An aspartate in a surface loop sits amid the site that this antibody Fv is modelled to cover on a bacterial VOC domain-containing protein. All structures and binding outcomes here are in silico predictions, drawn from a model's assessment of the interface rather than from experiment.

The target sequence is: MIKEIVYELDPNHIGIIIPCEIKNKIEKDSGNFFVEDKIQGVSVCFVWDESMNIFKEYITQEGRAKNYKLGYNHICFDIDTHHEMRKLHKKILKSRLGVRLTLPEPSPTKQCNIVTFYKILGLGIVEFNILD

The starting antibody is: VH: DVQLQESGPSLVKPSQTLSLTCSVTGDSVTRRYWSWIRKFPGNRLEYMGYVSLAGSLNYNPSLKSRISITRDTSKNQYYLDLNSVTTEDTATYYCANHKRGYWGQGTLVTVSA VL: DIVLTQSPATLSVTPGNSVSLSCRASQSVSMDLHWYQQKSHESPRLLIKAAQVRASGIPSRFSGSGSGTDFTLSINSVETEDFGMYFCQQYFRRHITFGGGTKLEIK

Co-folded model of the target and the binder:
Amino acid sequence: MIKEIVYELDPNHIGIIIPCEIKNKIEKDSGNFFVEDKIQGVSVCFVWDESMNIFKEYITQEGRAKNYKLGYNHICFDIDTHHEMRKLHKKILKSRLGVRLTLPEPSPTKQCNIVTFYKILGLGIVEFNILD
Amino acid sequence: DVQLQESGPSLVKPSQTLSLTCSVTGDSVTRRYWSWIRKFPGNRLEYMGYVSLAGSLNYNPSLKSRISITRDTSKNQYYLDLNSVTTEDTATYYCANHKRGYWGQGTLVTVSA
Amino acid sequence: DIVLTQSPATLSVTPGNSVSLSCRASQSVSMDLHWYQQKSHESPRLLIKAAQVRASGIPSRFSGSGSGTDFTLSINSVETEDFGMYFCQQYFRRHITFGGGTKLEIK
């Protein structure tokens, strides 16, 4: 069940693809700055959302994100250990609801620790941030 | 409305096991990270360990040979056992949710012969 | 281990003046840093969560800034109830660490 996969997890952030043209407006409205990610060719800004009690990660539509649709892109959850991620991986595969898109690897932006991405039917792109 | 309440003995003899209980109200011990933190005389804070929502454990390496953290979902409690205590384990002990920043009121435990 | 170094160790201030407290991490912790106030005989009180977000019920004279390795807690127009200990805490990785604290005291 999708609920067993992600419903009880600890959310980290929501990724949102934005037009490059609105970078300055987001910086002005939030007081935060975009940081360049040379590896992915994008710029990223984390902005706290009070109503949702979560960070929004604004990502410019350029570089590796050039062909991504604007708006909601992914949700990230924290996972405590690689062992727990392996258990979750097996559960995702058994459910036949998702596939792993990337092996666990260090976050290129240092905004997270070790990250792995999945495509999960009904949820879209899901990122897991492994804390160990 | 989350409240954390430590309970247990205030005095423990050297070489014995210090055992503390944290009672959680307003949240579930299976839905969050739950930690034990202690404050020594002189205002030094020390992270001791936590249990994650999935039940995984992390212990401070300096305590790993002596510490055990467990939980009881039916009572909505989690526990600290610290073995082989010495007078250097005298501290105020807190239960906490370190990711959300809530703390119990703390309980002073004195280790003395 | 990620070492958090707080400075200064003690800060004496006259009420009404503004102060800044520093927390420096030995490696990046992103935004995963909390600031706490602890008065004598009380438990720590969350002031700033996630480096920059004021916790519920905290006066607007408190603010947090920084990310990565350099973090600042600012108190504009210190009030008499603000005296006490201030700690930073990181939760970026599993091994949680605390700074050594800054004592804010009346001048």

Residues are numbered sequentially along each chain, not by an antibody scheme. The loop aspartate is the target's Asp80.

Problem: Light-chain Arg94, in CDR-L3, forms a salt bridge with target Asp80 and rests against Leu131 and Asp132. What would you expect R94G to do to binding, if anything?

Solution: Probably weaken it greatly. The model no longer places the antibody with confidence. Glycine gives up both the charge and the reach that seem to suit this acidic patch.

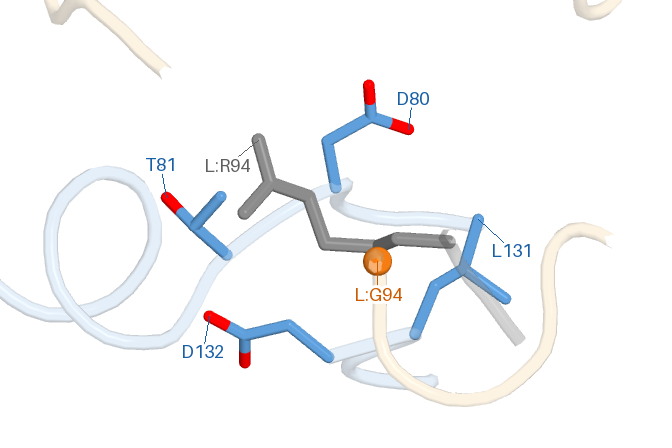
Light-chain R94G near target Asp80, Leu131 and Asp132, with the old side chain gray, the new one orange and target residues blue. Each close-up shows one of several predicted models, with close polar atoms joined by dashes; the discussion ignores those that don't recur across predictions.

Problem: Heavy-chain Ala54, in CDR-H2, touches target Glu84, while light-chain His95 has no steady contact. What verdict would you give heavy-chain A54L with light-chain H95D?

Solution: Favourable; predicted binding goes up, and both mutations are carried forward. Leu54 reaches target Leu9 as well as Glu84, heavy-chain Tyr33 gains contact with target Asp10, and Asp95 makes no lasting contact. Extra hydrophobic packing is a plausible reason, but neither mutation is tried alone.

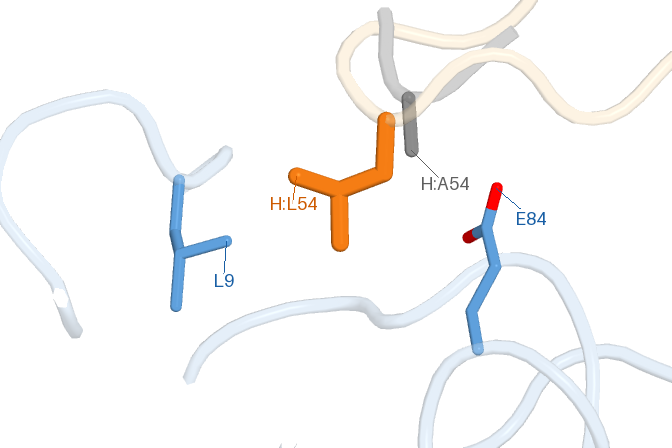
Heavy-chain A54L with target Leu9 and Glu84.

Problem: Light-chain Lys49, a framework residue, lies against target Trp48 and hydrogen-bonds to Asn53. Does K49N leave binding unchanged?

Solution: No, predicted binding goes down. Asparagine only grazes Trp48 and loses the hydrogen bond. It is probably too short to cover the ring and reach Asn53 as lysine does.

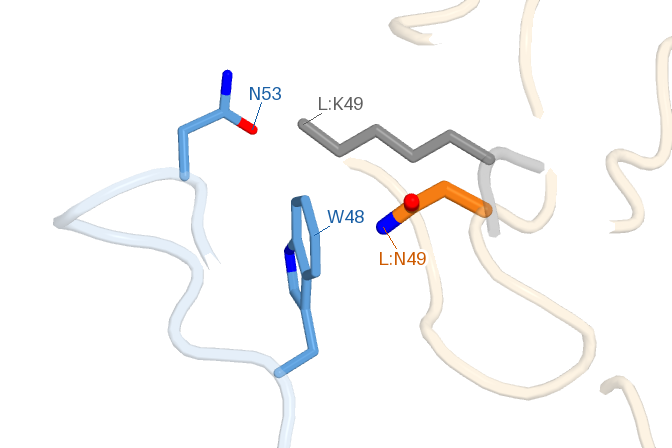
Light-chain K49N with target Trp48 and Asn53.

Problem: Heavy-chain Lys99, in CDR-H3, forms salt bridges with target Asp10 and Asp78. Tighter or looser binding after K99T?

Solution: Much looser, the model predicts. Threonine finds no steady partner, and a new contact between light-chain Arg93 and target Leu131 does not compensate. The two aspartates appear to need a long, positive side chain.

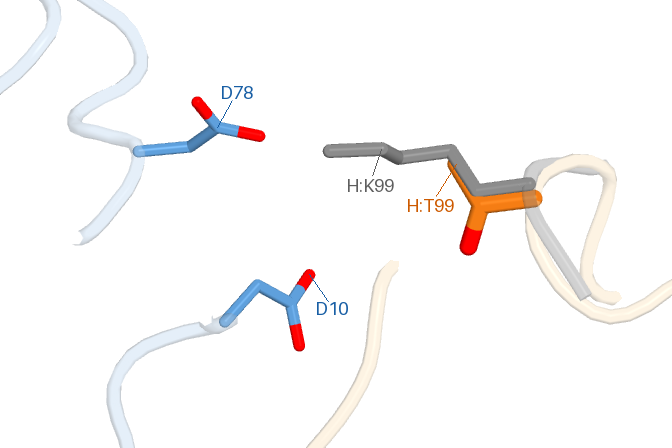
Heavy-chain K99T with target Asp10 and Asp78.

Problem: Heavy-chain Ser56, in CDR-H2, hydrogen-bonds to target Asp80 and Glu84, and light-chain Arg94 still pairs with Asp80. Would you expect heavy-chain S56R with light-chain R94V to destabilise the complex?

Solution: Yes, it is likely destabilised severely, and no reliable pose emerges. Valine cannot form the salt bridge, and arginine may crowd the space serine occupies. This step cannot divide the blame between them.

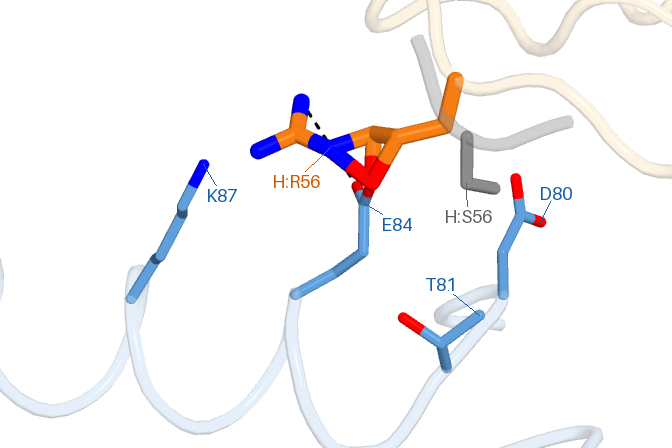
Heavy-chain S56R with target Asp80, Thr81, Glu84 and Lys87.

Problem: Heavy-chain Arg32, in CDR-H1, has no steady contact with the target. Weaker or stronger: the antibody with R32G?

Solution: Stronger in the prediction, and this becomes the best design so far. Glycine makes no steady contact either, so the contacts do not explain the gain. Removing a bulky side chain may let the loop settle differently.

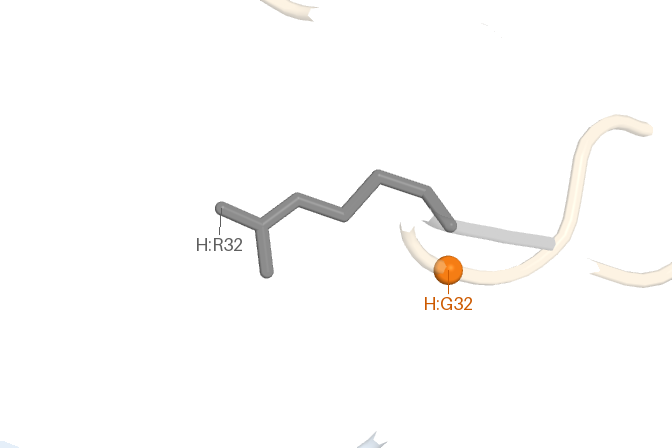
Heavy-chain R32G, with no target residue close enough to draw.

Problem: Heavy-chain Ser56 hydrogen-bonds to target Asp80 and Glu84, while light-chain Arg93, in CDR-L3, hydrogen-bonds to and leans on target Asn113. How would you expect heavy-chain S56F with light-chain R93Y to affect binding?

Solution: Probably weaken it sharply. The model cannot settle on a pose. Both positions receive aromatic rings in place of polar side chains, and either could be responsible on this evidence.

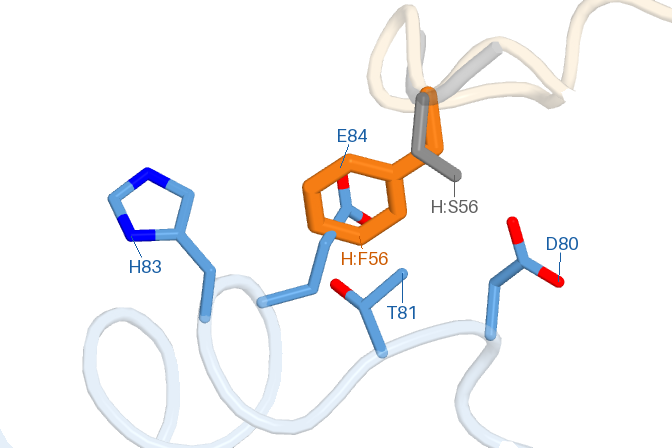
Heavy-chain S56F, laid onto the earlier design's pose, with target Asp80, Thr81, His83 and Glu84.

Problem: Heavy-chain Ser52, in CDR-H2, sits against target Asp80. What is your verdict on S52G?

Solution: Unfavourable; computed binding goes down. The Asp80 contact disappears, as do heavy-chain Leu54's contact with target Leu9 and heavy-chain Arg31's salt bridge with target Glu8. Heavy-chain Thr30 and Arg31 instead touch target Glu8 and Tyr7, respectively. Serine may help hold its loop in position.

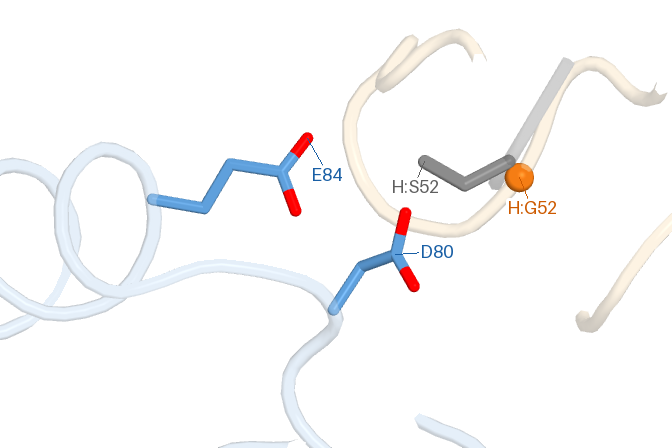
Heavy-chain S52G with target Asp80 and Glu84.

Problem: Light-chain Ser30, in CDR-L1, hydrogen-bonds to target Gln111. Does binding stay the same with S30R?

Solution: No, predicted binding falls steeply. Arginine touches Gln111 and bonds to its backbone, and light-chain Arg93 bonds to the backbone of target Leu131, but heavy-chain Leu54 loses target Leu9. These changes hardly explain so large a drop, although a positive charge near target Lys110 may be unwelcome.

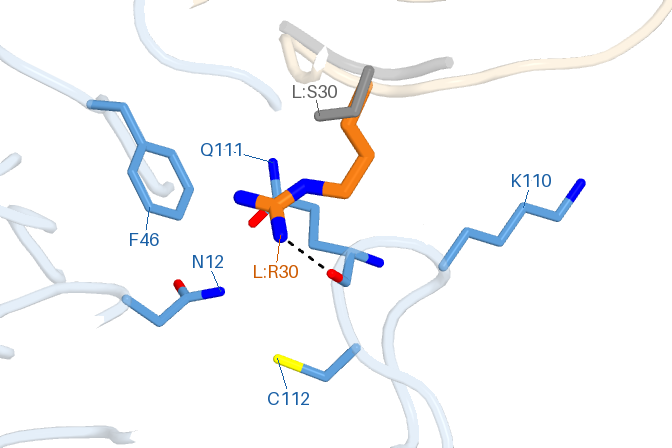
Light-chain S30R with target Lys110, Gln111 and Cys112.

Problem: Heavy-chain Leu53, in CDR-H2, rests on target Leu9. Is binding tighter or looser with L53F?

Solution: Looser, by the model's estimate. Phenylalanine still touches Leu9, but heavy-chain Leu54 no longer does. Target Glu8 trades its salt bridge with heavy-chain Arg31 for a hydrogen bond with heavy-chain Thr30. The larger ring may push its neighbours out of place.

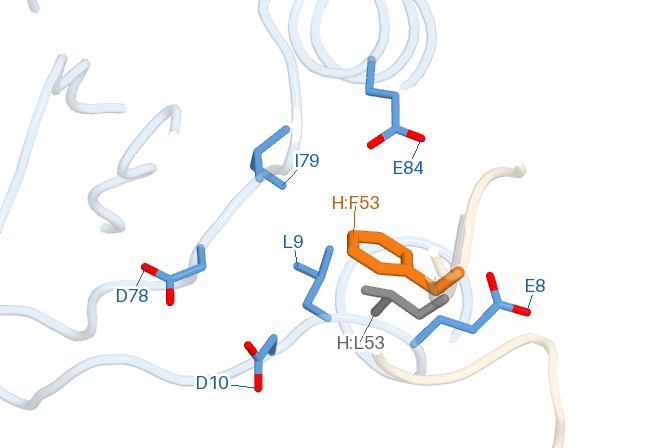
Heavy-chain L53F with target Glu8, Leu9 and Asp10.

Problem: Heavy-chain Ser56 nestles against target Asp80 and Glu84, hydrogen-bonding to both. Would you expect S56F alone to destabilise the complex?

Solution: Yes, it is likely destabilised greatly, with no dependable pose. This mutation is therefore enough to account for the loss seen when it accompanies light-chain R93Y. A large nonpolar ring probably fits poorly against two carboxylates.

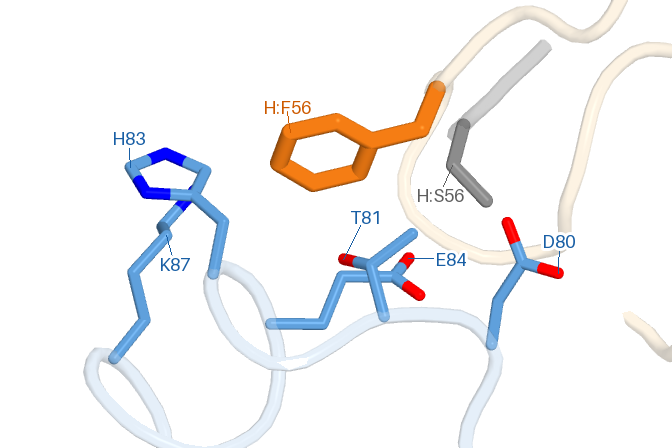
Heavy-chain S56F with target Asp80, His83 and Glu84.

Problem: Light-chain Ser30 has its hydrogen bond to target Gln111. Weaker or stronger with S30Y?

Solution: Neither; predicted binding is about the same, and serine stays. Tyrosine exchanges the hydrogen bond for packing against target Lys110 and Gln111. Since a large neutral residue is tolerated, arginine's trouble here probably involves more than size.

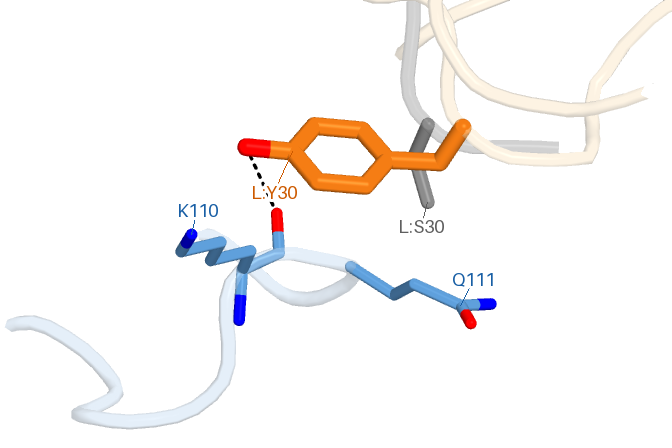
Light-chain S30Y with target Lys110 and Gln111.

Problem: Light-chain Arg93 lies along target Asn113 and hydrogen-bonds to it. What do you expect R93Y alone to do to binding?

Solution: Probably weaken it. Tyrosine bonds to the backbones of target Lys110 and Cys112 and touches Cys112 and Asn113, but the Asn113 hydrogen bond goes, and heavy-chain Leu54 loses target Leu9. The new local contacts may come at the cost of fit elsewhere.

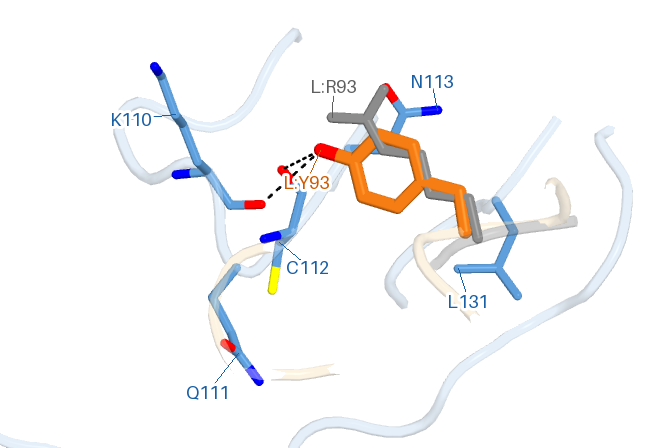
Light-chain R93Y with target Lys110, Cys112 and Asn113.

Problem: Heavy-chain Leu53 contacts target Leu9. What verdict would you give L53P?

Solution: Favourable; predicted binding goes up, and the mutation is kept. Proline still touches Leu9. On the heavy chain, Gly32 gains a backbone-to-backbone hydrogen bond with target Glu8, Thr30 also bonds to Glu8, and Lys99 now presses against target Asp10. Heavy-chain Arg31's salt bridge to Glu8 and Ser56's hydrogen bond to target Asp80 are lost. Compact, rigid proline may let the loops approach more closely than leucine or phenylalanine does.

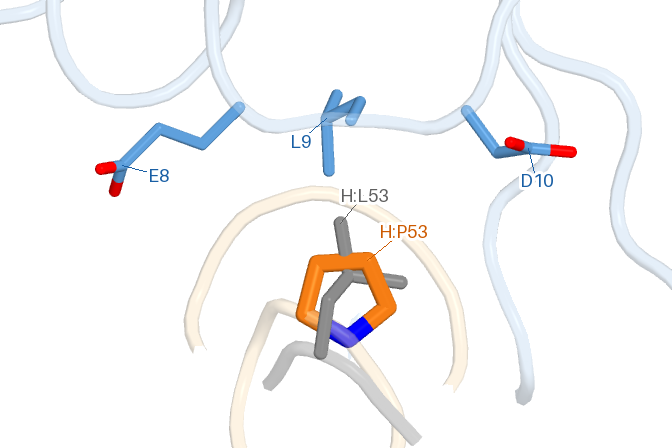
Heavy-chain L53P with target Glu8, Leu9 and Asp10.

Problem: Heavy-chain Arg100, in CDR-H3, forms a salt bridge with target Asp10, as light-chain Arg94 does with target Asp80. Does heavy-chain R100E with light-chain R94Q leave binding unchanged?

Solution: No, computed binding goes down. Glu100 puts a negative charge beside Asp10, while Gln94 hydrogen-bonds to Asp80 without a salt bridge. Heavy-chain Gly32, Pro53 and Ser56 lose contacts with target Glu8, Leu9 and Asp80, respectively, though light-chain Met31 gains one with target Phe55. Poorer charge matching is the likely cause, with each mutation's share unknown.

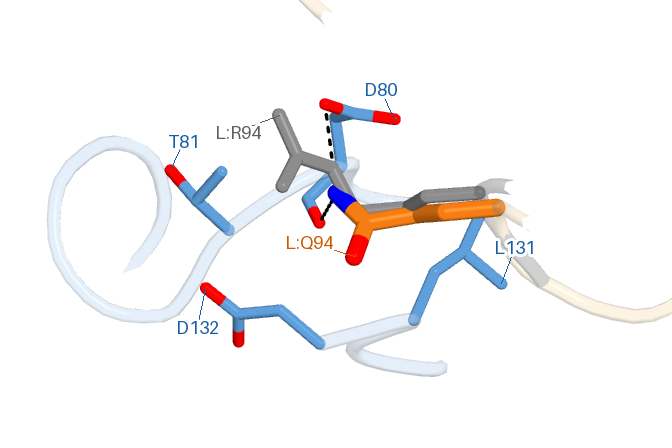
Light-chain R94Q with target Asp80, Leu131 and Asp132.

The best design overall carries heavy-chain R32G, L53P and A54L with light-chain H95D. It is predicted to bind far better than the start, through a confidently modelled interface.

Its sequence is: VH: DVQLQESGPSLVKPSQTLSLTCSVTGDSVTRGYWSWIRKFPGNRLEYMGYVSPLGSLNYNPSLKSRISITRDTSKNQYYLDLNSVTTEDTATYYCANHKRGYWGQGTLVTVSA VL: DIVLTQSPATLSVTPGNSVSLSCRASQSVSMDLHWYQQKSHESPRLLIKAAQVRASGIPSRFSGSGSGTDFTLSINSVETEDFGMYFCQQYFRRDITFGGGTKLEIK

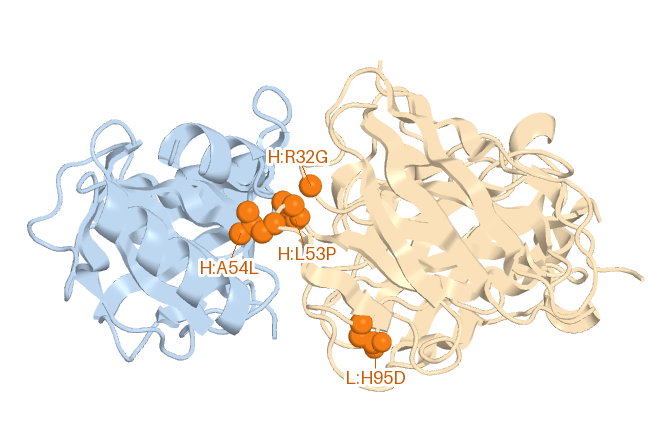
The final complex, with the target pale blue, the antibody pale orange and the side chains that differ from the start as orange spheres.

For this target, the predictions favour long, positive side chains facing its aspartates: heavy-chain Lys99 at Asp10 and Asp78, light-chain Arg94 at Asp80 and, less certainly, heavy-chain Arg100 at Asp10. Beside target Asp80 and Glu84, they favour small, polar serines at heavy-chain 52 and 56. Target Leu9 is best met by heavy-chain Pro53 and probably Leu54, with glycine at heavy-chain 32 bonding to the Glu8 backbone. Light-chain Lys49 suits target Trp48 and Asn53, and light-chain Arg93 suits target Asn113.

They argue against shortening those lysines and arginines or removing their charge, and against glycine at heavy-chain 52, phenylalanine at heavy-chain 53 or 56, and arginine at light-chain 30, where serine or tyrosine serves about equally well.